Q: The target is a YbhB/YbcL family Raf kinase inhibitor-like protein from an Actinomycetes bacterium.

Target sequence: MMRSRVATTVVGLTLTATSLTLVATPSFARTPSAKVISVFKISDPAIGADGLLPAANTCDGAALSPALSFVGIPKGTKSVTVIMHGIPGPARPGETEPSAHVYWTLYNLPASTKAVAQGATGGGTLGRNFKDNALAYTPPCSQGPGLKDYTITAYALSSRVGIEASSATRDSLIQAMKNSTLATSVLNIHYARP

Starting minibinder: MTEEEKKERKEIIKEFKEKKKEFMEFIDYYEKSGEKPDLDKLEKLYKEANKAATKVPLAPIDSMLKKDQKAMNKLEDFIEKVNQ

In silico complex, binder last:
């Protein structure tokens, strides 16, 4: 008597083929509708919360340009420019503002840039530094004691900069970018010579 | 510096300070109220403030830039919190 025949009438299959029954939806699905506001930001992966520039980026070390990471580059960006400068002292007599020392000009980085390596010479065009006007990074090397401040500014641009490297200074780049800057990011850093 | 250049710089600085006032008041309101911020307005305030800030560094006025950068950092930190 095993009847096991159980006839097993699989006939019921017709109805609910709706397999998915919902498997799906647990979903955080609504989460995707949440708006995220993109912020254009540069950082230096070698700089911690104290904002101290590594000696490797100064004349007290290897004198290499800083490493940078980029996030949130805006839509419509065609190039990125990076400028590092410092203000060594107050305005001179007869001047309305202090002179800047320009350590680094690096322009026409691709809009796809996610990082610049320490000491990088590719990806963009190097312009002139303040010290010897070479098309190169020149490191912080302050004459006086104490903690000095430096600024790295990244500019996301709606166009490429059309000036030649031999004409590229902070002033000429700022003028060339005047009508094409979509966003900036500023990184404030410090260094004291041992 | 020409008289026209001096006037232009004053207008640039004034414009940024107006945007700074707007976003600082926005942040203060929502931090005090605990309400969910208007994200479209916040994004507009950020884009306008960032764009105005792009003009300010034309002069190496370090002390003004430091205060303005602190305000921009506060805005960015607030946005980060809201994005979470």
């Amino acid at each position: 008597m095993m009847r096991s025949r159980v006839a097993t009438t699989v006939v019921g299959l017709t109805l609910t083929a709706t397999s998915l029954t919902l498997v799906a939806t647990p979903s955080f699905a609504r989460t995707p509708s949440a708006k995220v506001i993109s912020v254009f930001k540069i950082s230096d992966p070698a700089i911690g919360a104290d904002g101290l520039l590594p000696a490797a980026n100064t004349c007290d070390g290897a004198a290499l340009s800083p490493a940078l990471s980029f996030v949130g580059i805006p839509k419509g960006t065609k190039s990125v420019t990076v400028i590092m400068h410092g203000i060594p002292g107050p305005a001179r007599p007869g001047e309305t503002e202090p002179s800047a020392h320009v350590y680094w000009t690096l322009y026409n980085l691709p809009a796809s840039t996610k990082a610049v390596a320490q000491g990088a010479t590719g990806g963009g065009t190097l312009g002139r530094n303040f010290k010897d006007n070479a098309l190169a990074y020149t490191p912080p090397c302050s004459q006086g004691p104490g903690l000095k401040d430096y600024t790295i500014t990244a500019y996301a641009l709606s166009s490429r900069v059309g000036i030649e490297a031999s004409s590229a200074t902070r002033d000429s780049l700022i003028q060339a970018m005047k009508n094409s800057t979509l966003a900036t990011s500023v990184l404030n850093i410090h260094y004291a010579r041992p | 510096m020409t008289e026209e250049e001096k006037k232009e710089r004053k207008e640039i600085i004034k414009e940024f300070k107006e945007k700074k006032k707007e976003f600082m008041e926005f942040i203060d309101y929502y931090e005090k109220s605990g309400e969910k911020p208007d994200l479209d307005k916040l994004e507009k305030l950020y884009k306008e403030a960032n764009k105005a800030a792009t003009k300010v560094p034309l002069a190496p006025i370090d002390s003004m830039l430091k205060k303005d950068q602190k305000a921009m950092n506060k805005l960015e930190d607030f946005i980060e919190k809201v994005n979470q």

A: Every structure and outcome here is a computed prediction, not a measurement.

Q: The first candidate makes the binder changes L39->D, Y46->W and I79->Y. L39 rests against target K35, Y46 and I79 flank target V39, and Y46 hydrogen-bonds to target F40's backbone. What happens?

A: It scores far below the starting design, which remains the reference. No reliable binding arrangement emerges, so no single change can be blamed.

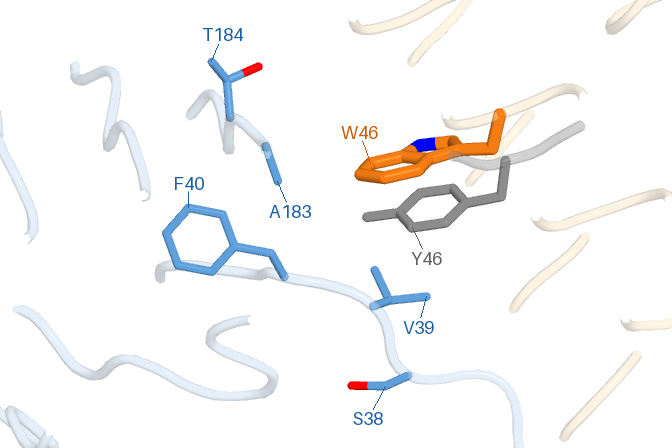
Y46->W overlaid on the earlier pose near V39 and F40, with the old side chain gray, the new orange and target residues blue. These views use one predicted model apiece and draw its polar contacts as dashes; only those that persist from model to model count as bonds in the text.

Q: What about Q69->N, where the third helix meets target V186?

A: It is predicted to bind more tightly and becomes the reference. N69 still touches V186, and binder N73 gains a hydrogen bond to that residue's backbone. The shorter amide may let the helix settle against this strand.

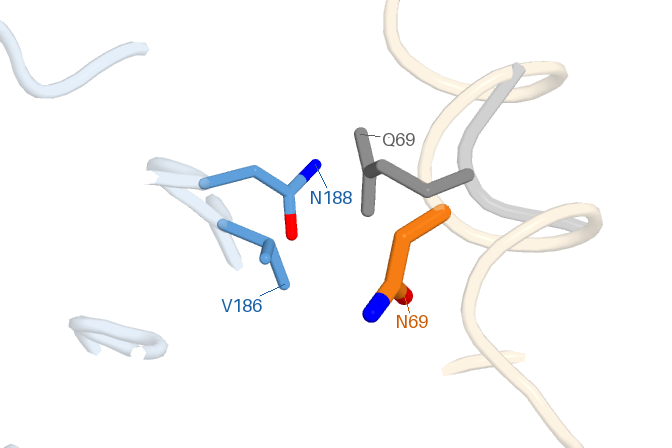
Q69->N beside target V186 and N188.

Q: Next come L39->K, P57->A and D62->A. L39 touches target K35, P57 has no lasting partner, and D62 lies against target H85 and I87.

A: Predicted affinity is higher, and all three carry forward. K39 hydrogen-bonds to target K35's backbone and reaches I37, A57 meets target Y155 with a backbone hydrogen bond, and A62 only grazes target R170. Binder T54 gains hydrogen bonds to target T184, though N73 loses its bond. The second helix probably sits better, but the credit cannot be divided.

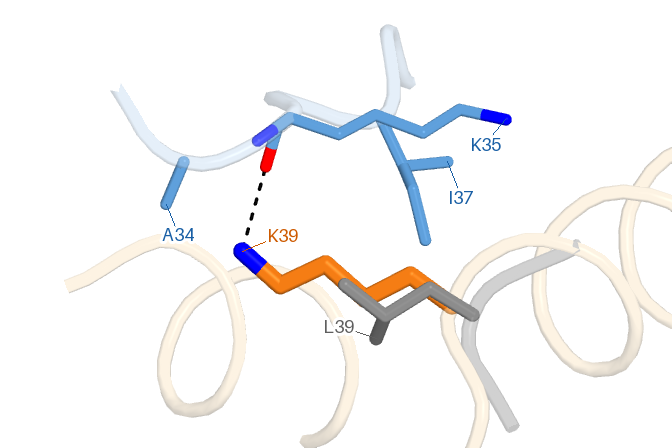
L39->K beside target K35 and I37.

Q: Loop residue I61 leans on target E97. What does I61->V do?

A: Predicted binding is essentially unchanged, so the reference stays. The shorter valine loses the contact, which apparently contributes little.

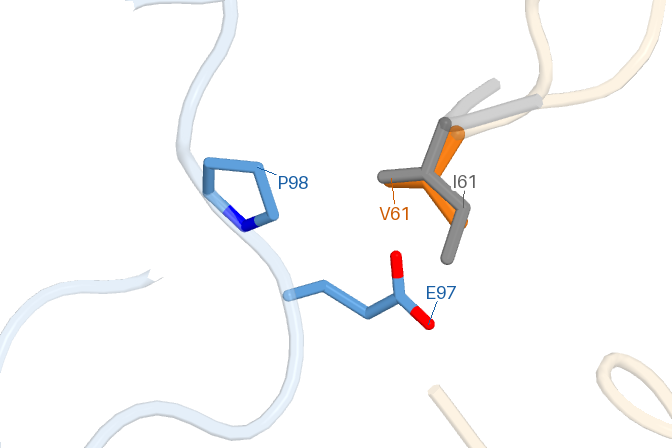
I61->V near target E97 and P98.

Q: And R9->Y, A59->Y and E76->W? R9 forms a salt bridge with target E97, A59 brushes target R170 and I174, and E76 touches target V39.

A: This is a much poorer predicted binder and is dropped. It docks differently, with Y9 skimming target P88 and neither Y59 nor W76 finding a stable partner. The added bulk may not fit the original arrangement.

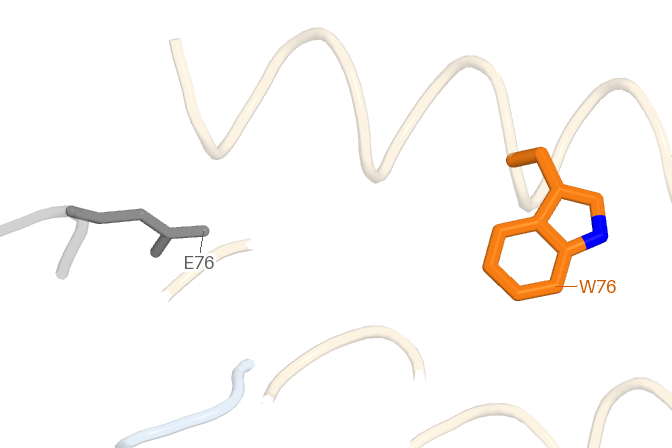
E76->W, with the old binder overlaid on the new pose and no target residue close enough to draw.

Q: How does E76->V fare at that same spot on target V39?

A: It scores level with the reference and is not kept. V76 touches target V39 and K41, while binder E80 pairs with K41, so the charge at 76 seems dispensable.

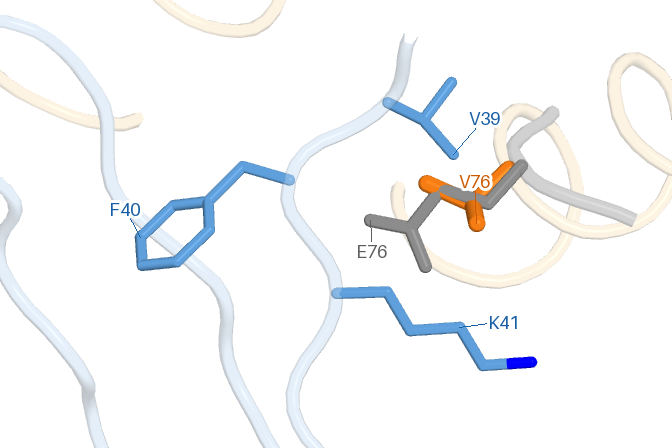
E76->V beside target V39 and K41.

Q: Consider M1->L, P60->F and N83->K. M1 touches target E97, P60's backbone hydrogen-bonds to target R170, and N83 bonds to target I37's backbone.

A: Together they are predicted to diminish binding sharply, and are discarded. The complex has no dependable model. Losing proline's rigidity or asparagine's hydrogen bond might contribute.

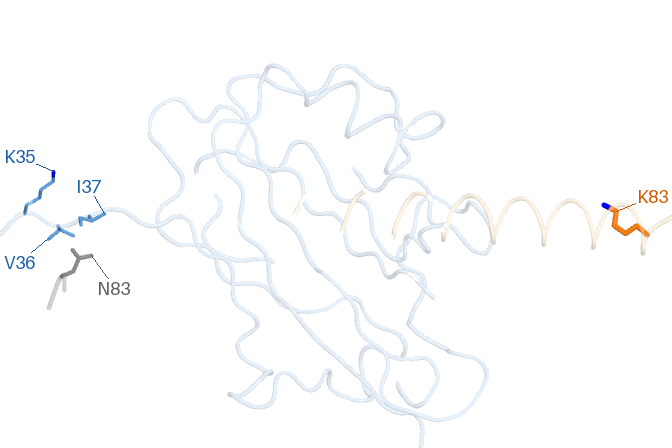
N83->K overlaid on the earlier pose near target V36 and I37.

Q: What of Y46->M, P60->Y and E76->Y? Y46 and E76 both contact target V39, Y46 bonds to target F40, and P60 to target R170.

A: The reference stays, since predicted affinity is far lower. The binder's placement is too uncertain to give new contacts. Methionine lacks tyrosine's hydrogen-bonding hydroxyl, but that is only one possible cause.

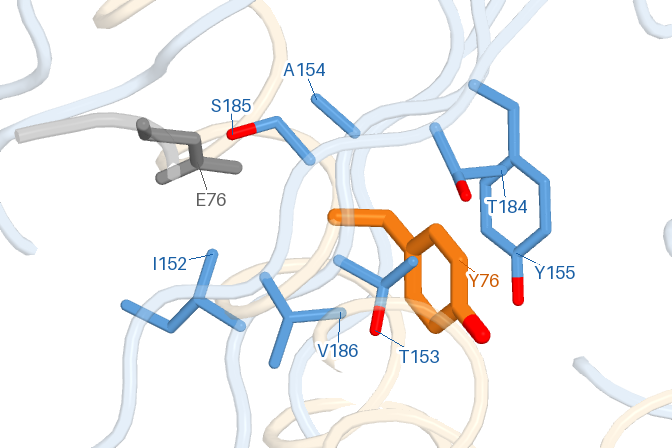
E76->Y overlaid on the earlier pose near target T153, Y155 and V186.

Q: Now take D40->E, A57->F and N69->Y. D40 pairs with target K35, A57 sits on target Y155, and N69 contacts target V186 and hydrogen-bonds to N188.

A: Predicted binding hardly moves, and none is kept. F57 spreads over target T153, Y155, T184 and V186, but E40 loses the salt bridge and Y69 moves to target T151. Gains and losses may cancel.

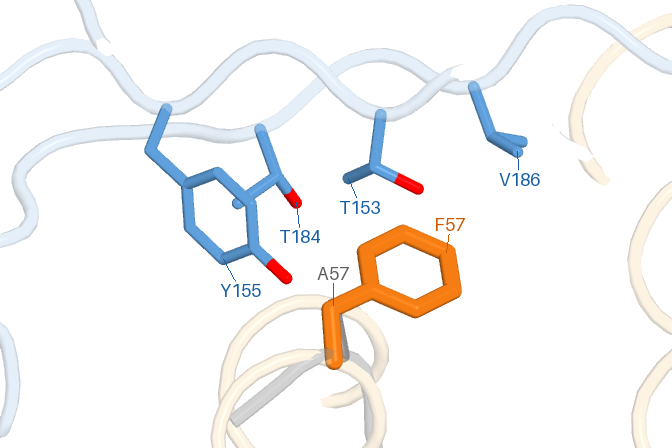
A57->F among target T153, Y155, T184 and V186.

Q: What follows from N69->E, I79->L and N83->E? N69 bonds to target N188, I79 covers target I37 and V39, and N83 bonds to I37's backbone.

A: The candidate is predicted to bind far more weakly and is set aside. The binder slides, putting L79 on target V36 and I37 and E83 on target A34 and K35, while E69 scarcely reaches N188. Binder K39 loses its hold on K35, suggesting that these contacts depend on one another.

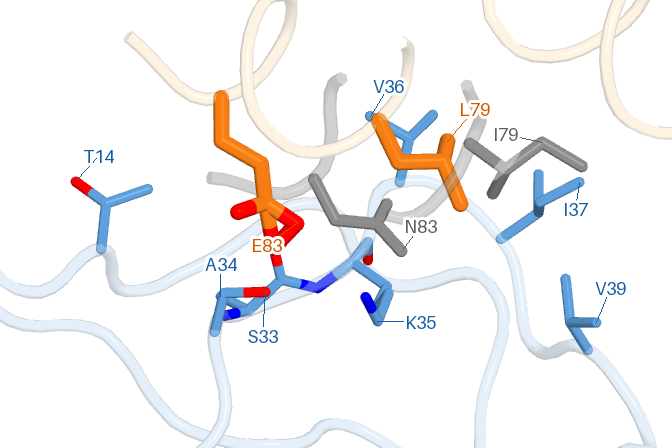
N83->E and I79->L near target K35, V36 and I37, with the old binder overlaid on the new pose.

Q: And Y46->W, N73->K and I79->W? Y46 and I79 flank target V39, Y46 bonds to target F40, and N73 grazes target V186.

A: It scores well below the reference, which stands. The binder shifts, both tryptophans meet target I37, and the F40 bond disappears. K73 lands near target K41, so charge repulsion and crowding are both plausible.

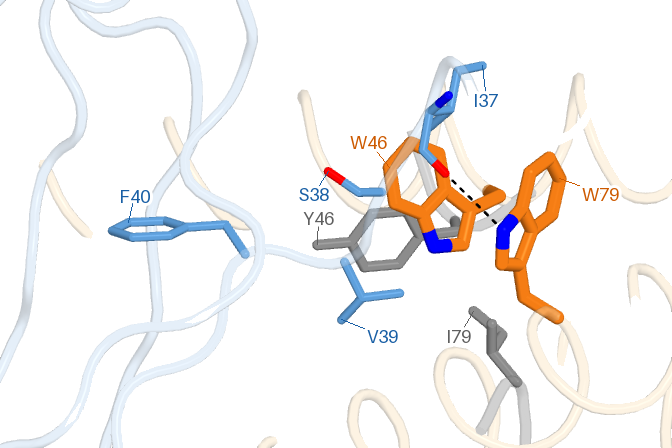
Y46->W and I79->W beside target I37, V39 and F40.

Q: Next are L58->M, A59->V and E80->L. L58 nestles among target Y155, M177, K178 and T181, while A59 brushes target R170 and E80 brushes target K41.

A: Predicted affinity is about the same, so nothing carries forward. M58 fills much the same patch, probably because it is similarly hydrophobic, and V59 and L80 remain peripheral.

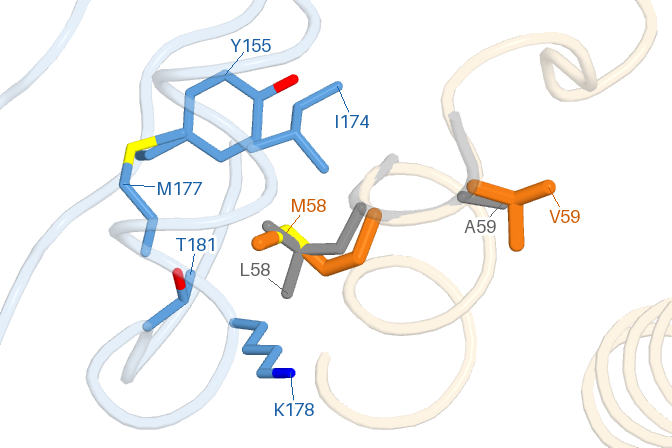
L58->M and A59->V near target Y155, I174 and M177.

Q: What about K6->H, K39->M and N69->S? K6 touches target T96, K39 lies along target K35 and I37, and N69 bonds to target N188.

A: They are predicted neither to boost nor to diminish binding, and the reference holds. H6 still touches T96, S69 keeps the hydrogen bond, and M39 keeps the packing without lysine's backbone bond. These seem adequate substitutes.

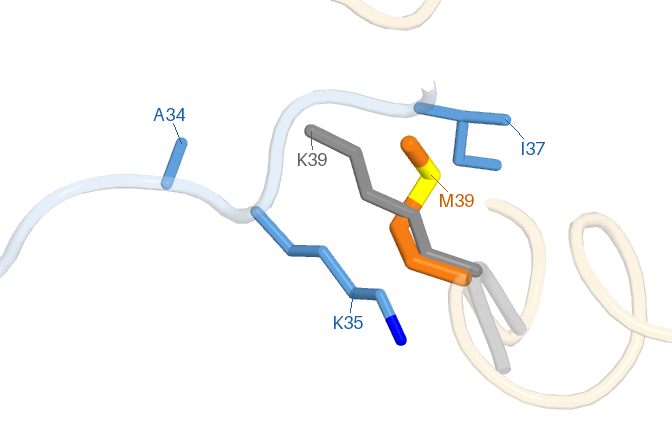
K39->M beside target K35 and I37.

Q: How do M1->H, I61->V and E76->V combine? M1 and I61 touch target E97, and E76 touches target V39.

A: The candidate scores alongside the reference and does not replace it. V76 stays on V39, while H1 and V61 barely reach E97, again suggesting a minor contact.

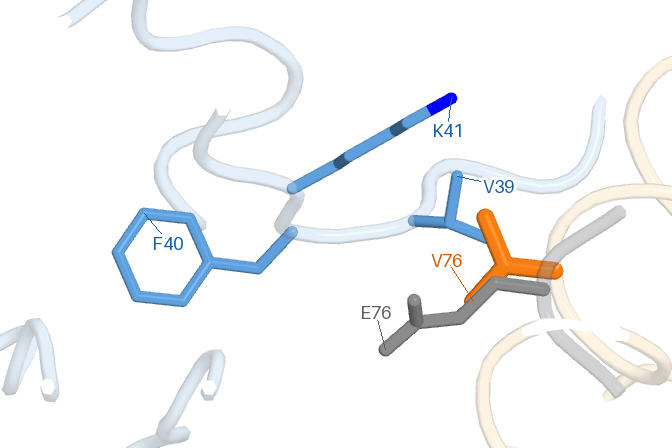
E76->V near target V39, F40 and K41.

Q: E76->R reverses the charge beside target V39. What results?

A: Predicted affinity is similar, and E76 stays. R76 touches target V39, K41 and S185 and hydrogen-bonds to the backbones of target F40 and T184. The contacts do not explain why this brings no gain.

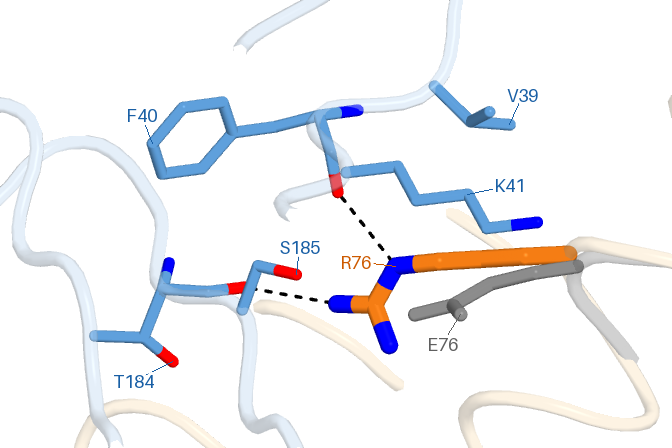
E76->R among target V39, F40, K41 and T184.

Q: Then I12->L, A59->S and M64->D? Neither I12 nor M64 has a regular partner, and A59 skims target R170 and I174.

A: This is a better predicted binder and becomes the reference. S59's backbone hydrogen-bonds to target R170, D64's to target T151 and N188, and binder S63's to target H85. L12 stays out of contact, and binder R9 and I61 let go of target E97. The polar residues may favor a better-fitting loop shape, though no change is isolated.

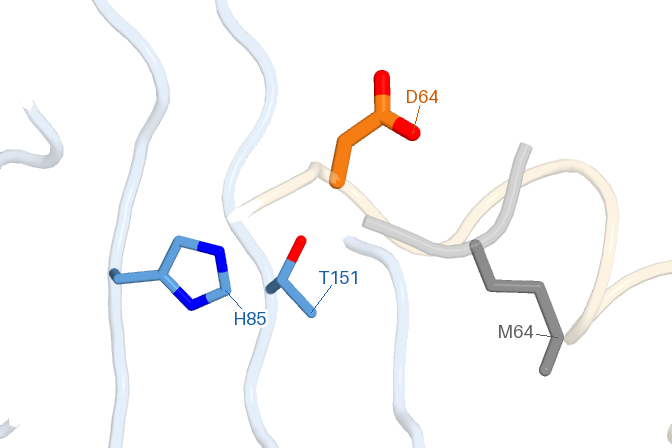
M64->D near target H85 and T151, with the old binder overlaid on the new pose.

Q: And K39->I, where lysine rests on target K35 and bonds to its backbone?

A: It scores on a par with the reference, so K39 stays. I39 lies against K35 and I37 without the hydrogen bond, suggesting that nonpolar contact suffices here.

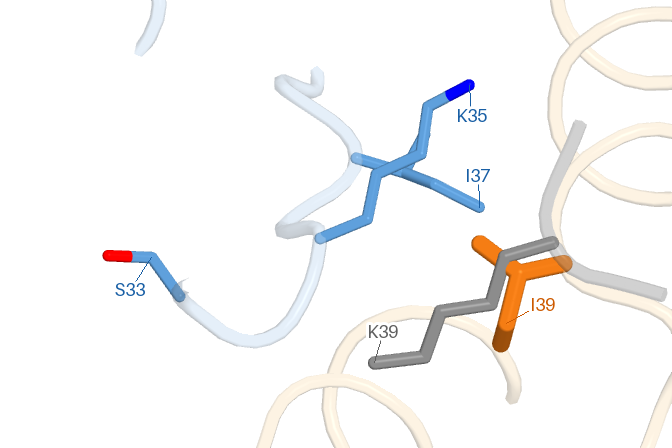
K39->I beside target K35 and I37.

Q: Which design is best overall?

A: The one carrying I12->L, L39->K, P57->A, A59->S, D62->A, M64->D and Q69->N. It is predicted to bind far more tightly than the start, with a confidently modelled interface.

Final sequence: MTEEEKKERKELIKEFKEKKKEFMEFIDYYEKSGEKPDKDKLEKLYKEANKAATKVALSPIASDLKKDNKAMNKLEDFIEKVNQ

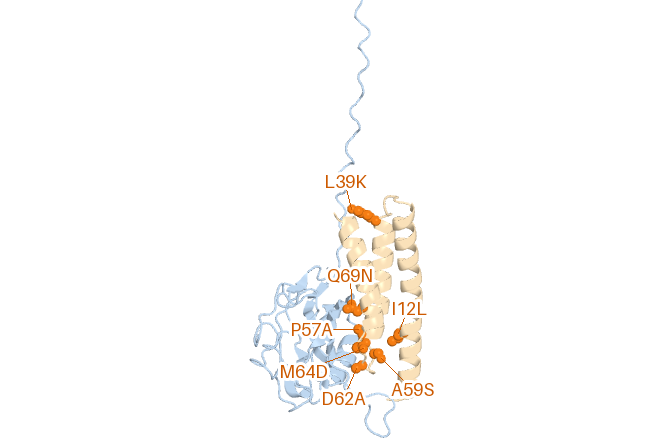
The final complex, with the target pale blue, the binder pale orange and changed side chains as orange spheres.

Q: What does this target want from a binder?

A: The predictions favor two helices gripping the target stretch from K35 to K41. Binder L42, Y46 and I79 cover its hydrophobic I37 and V39, Y46 and N83 bond to its backbone, and acidic D40 and E43 pair with K35. Position 39 accepts lysine or a nonpolar side chain, and 76 accepts glutamate, valine or arginine.

Further along, they favor polar N50 and T54 against target T184, a hydrophobic residue at 58 beside target Y155 and M177, K66 opposite target D149, and a small polar residue at 69 near target V186 and N188. The loop does best with S59, P60, S63 and D64 offering backbone hydrogen bonds.

They disfavor replacing Y46, I79, N83 or P60, and placing aromatics at 59 or 76, although each warning rests on combined changes. Extra contacts alone do not guarantee higher predicted affinity.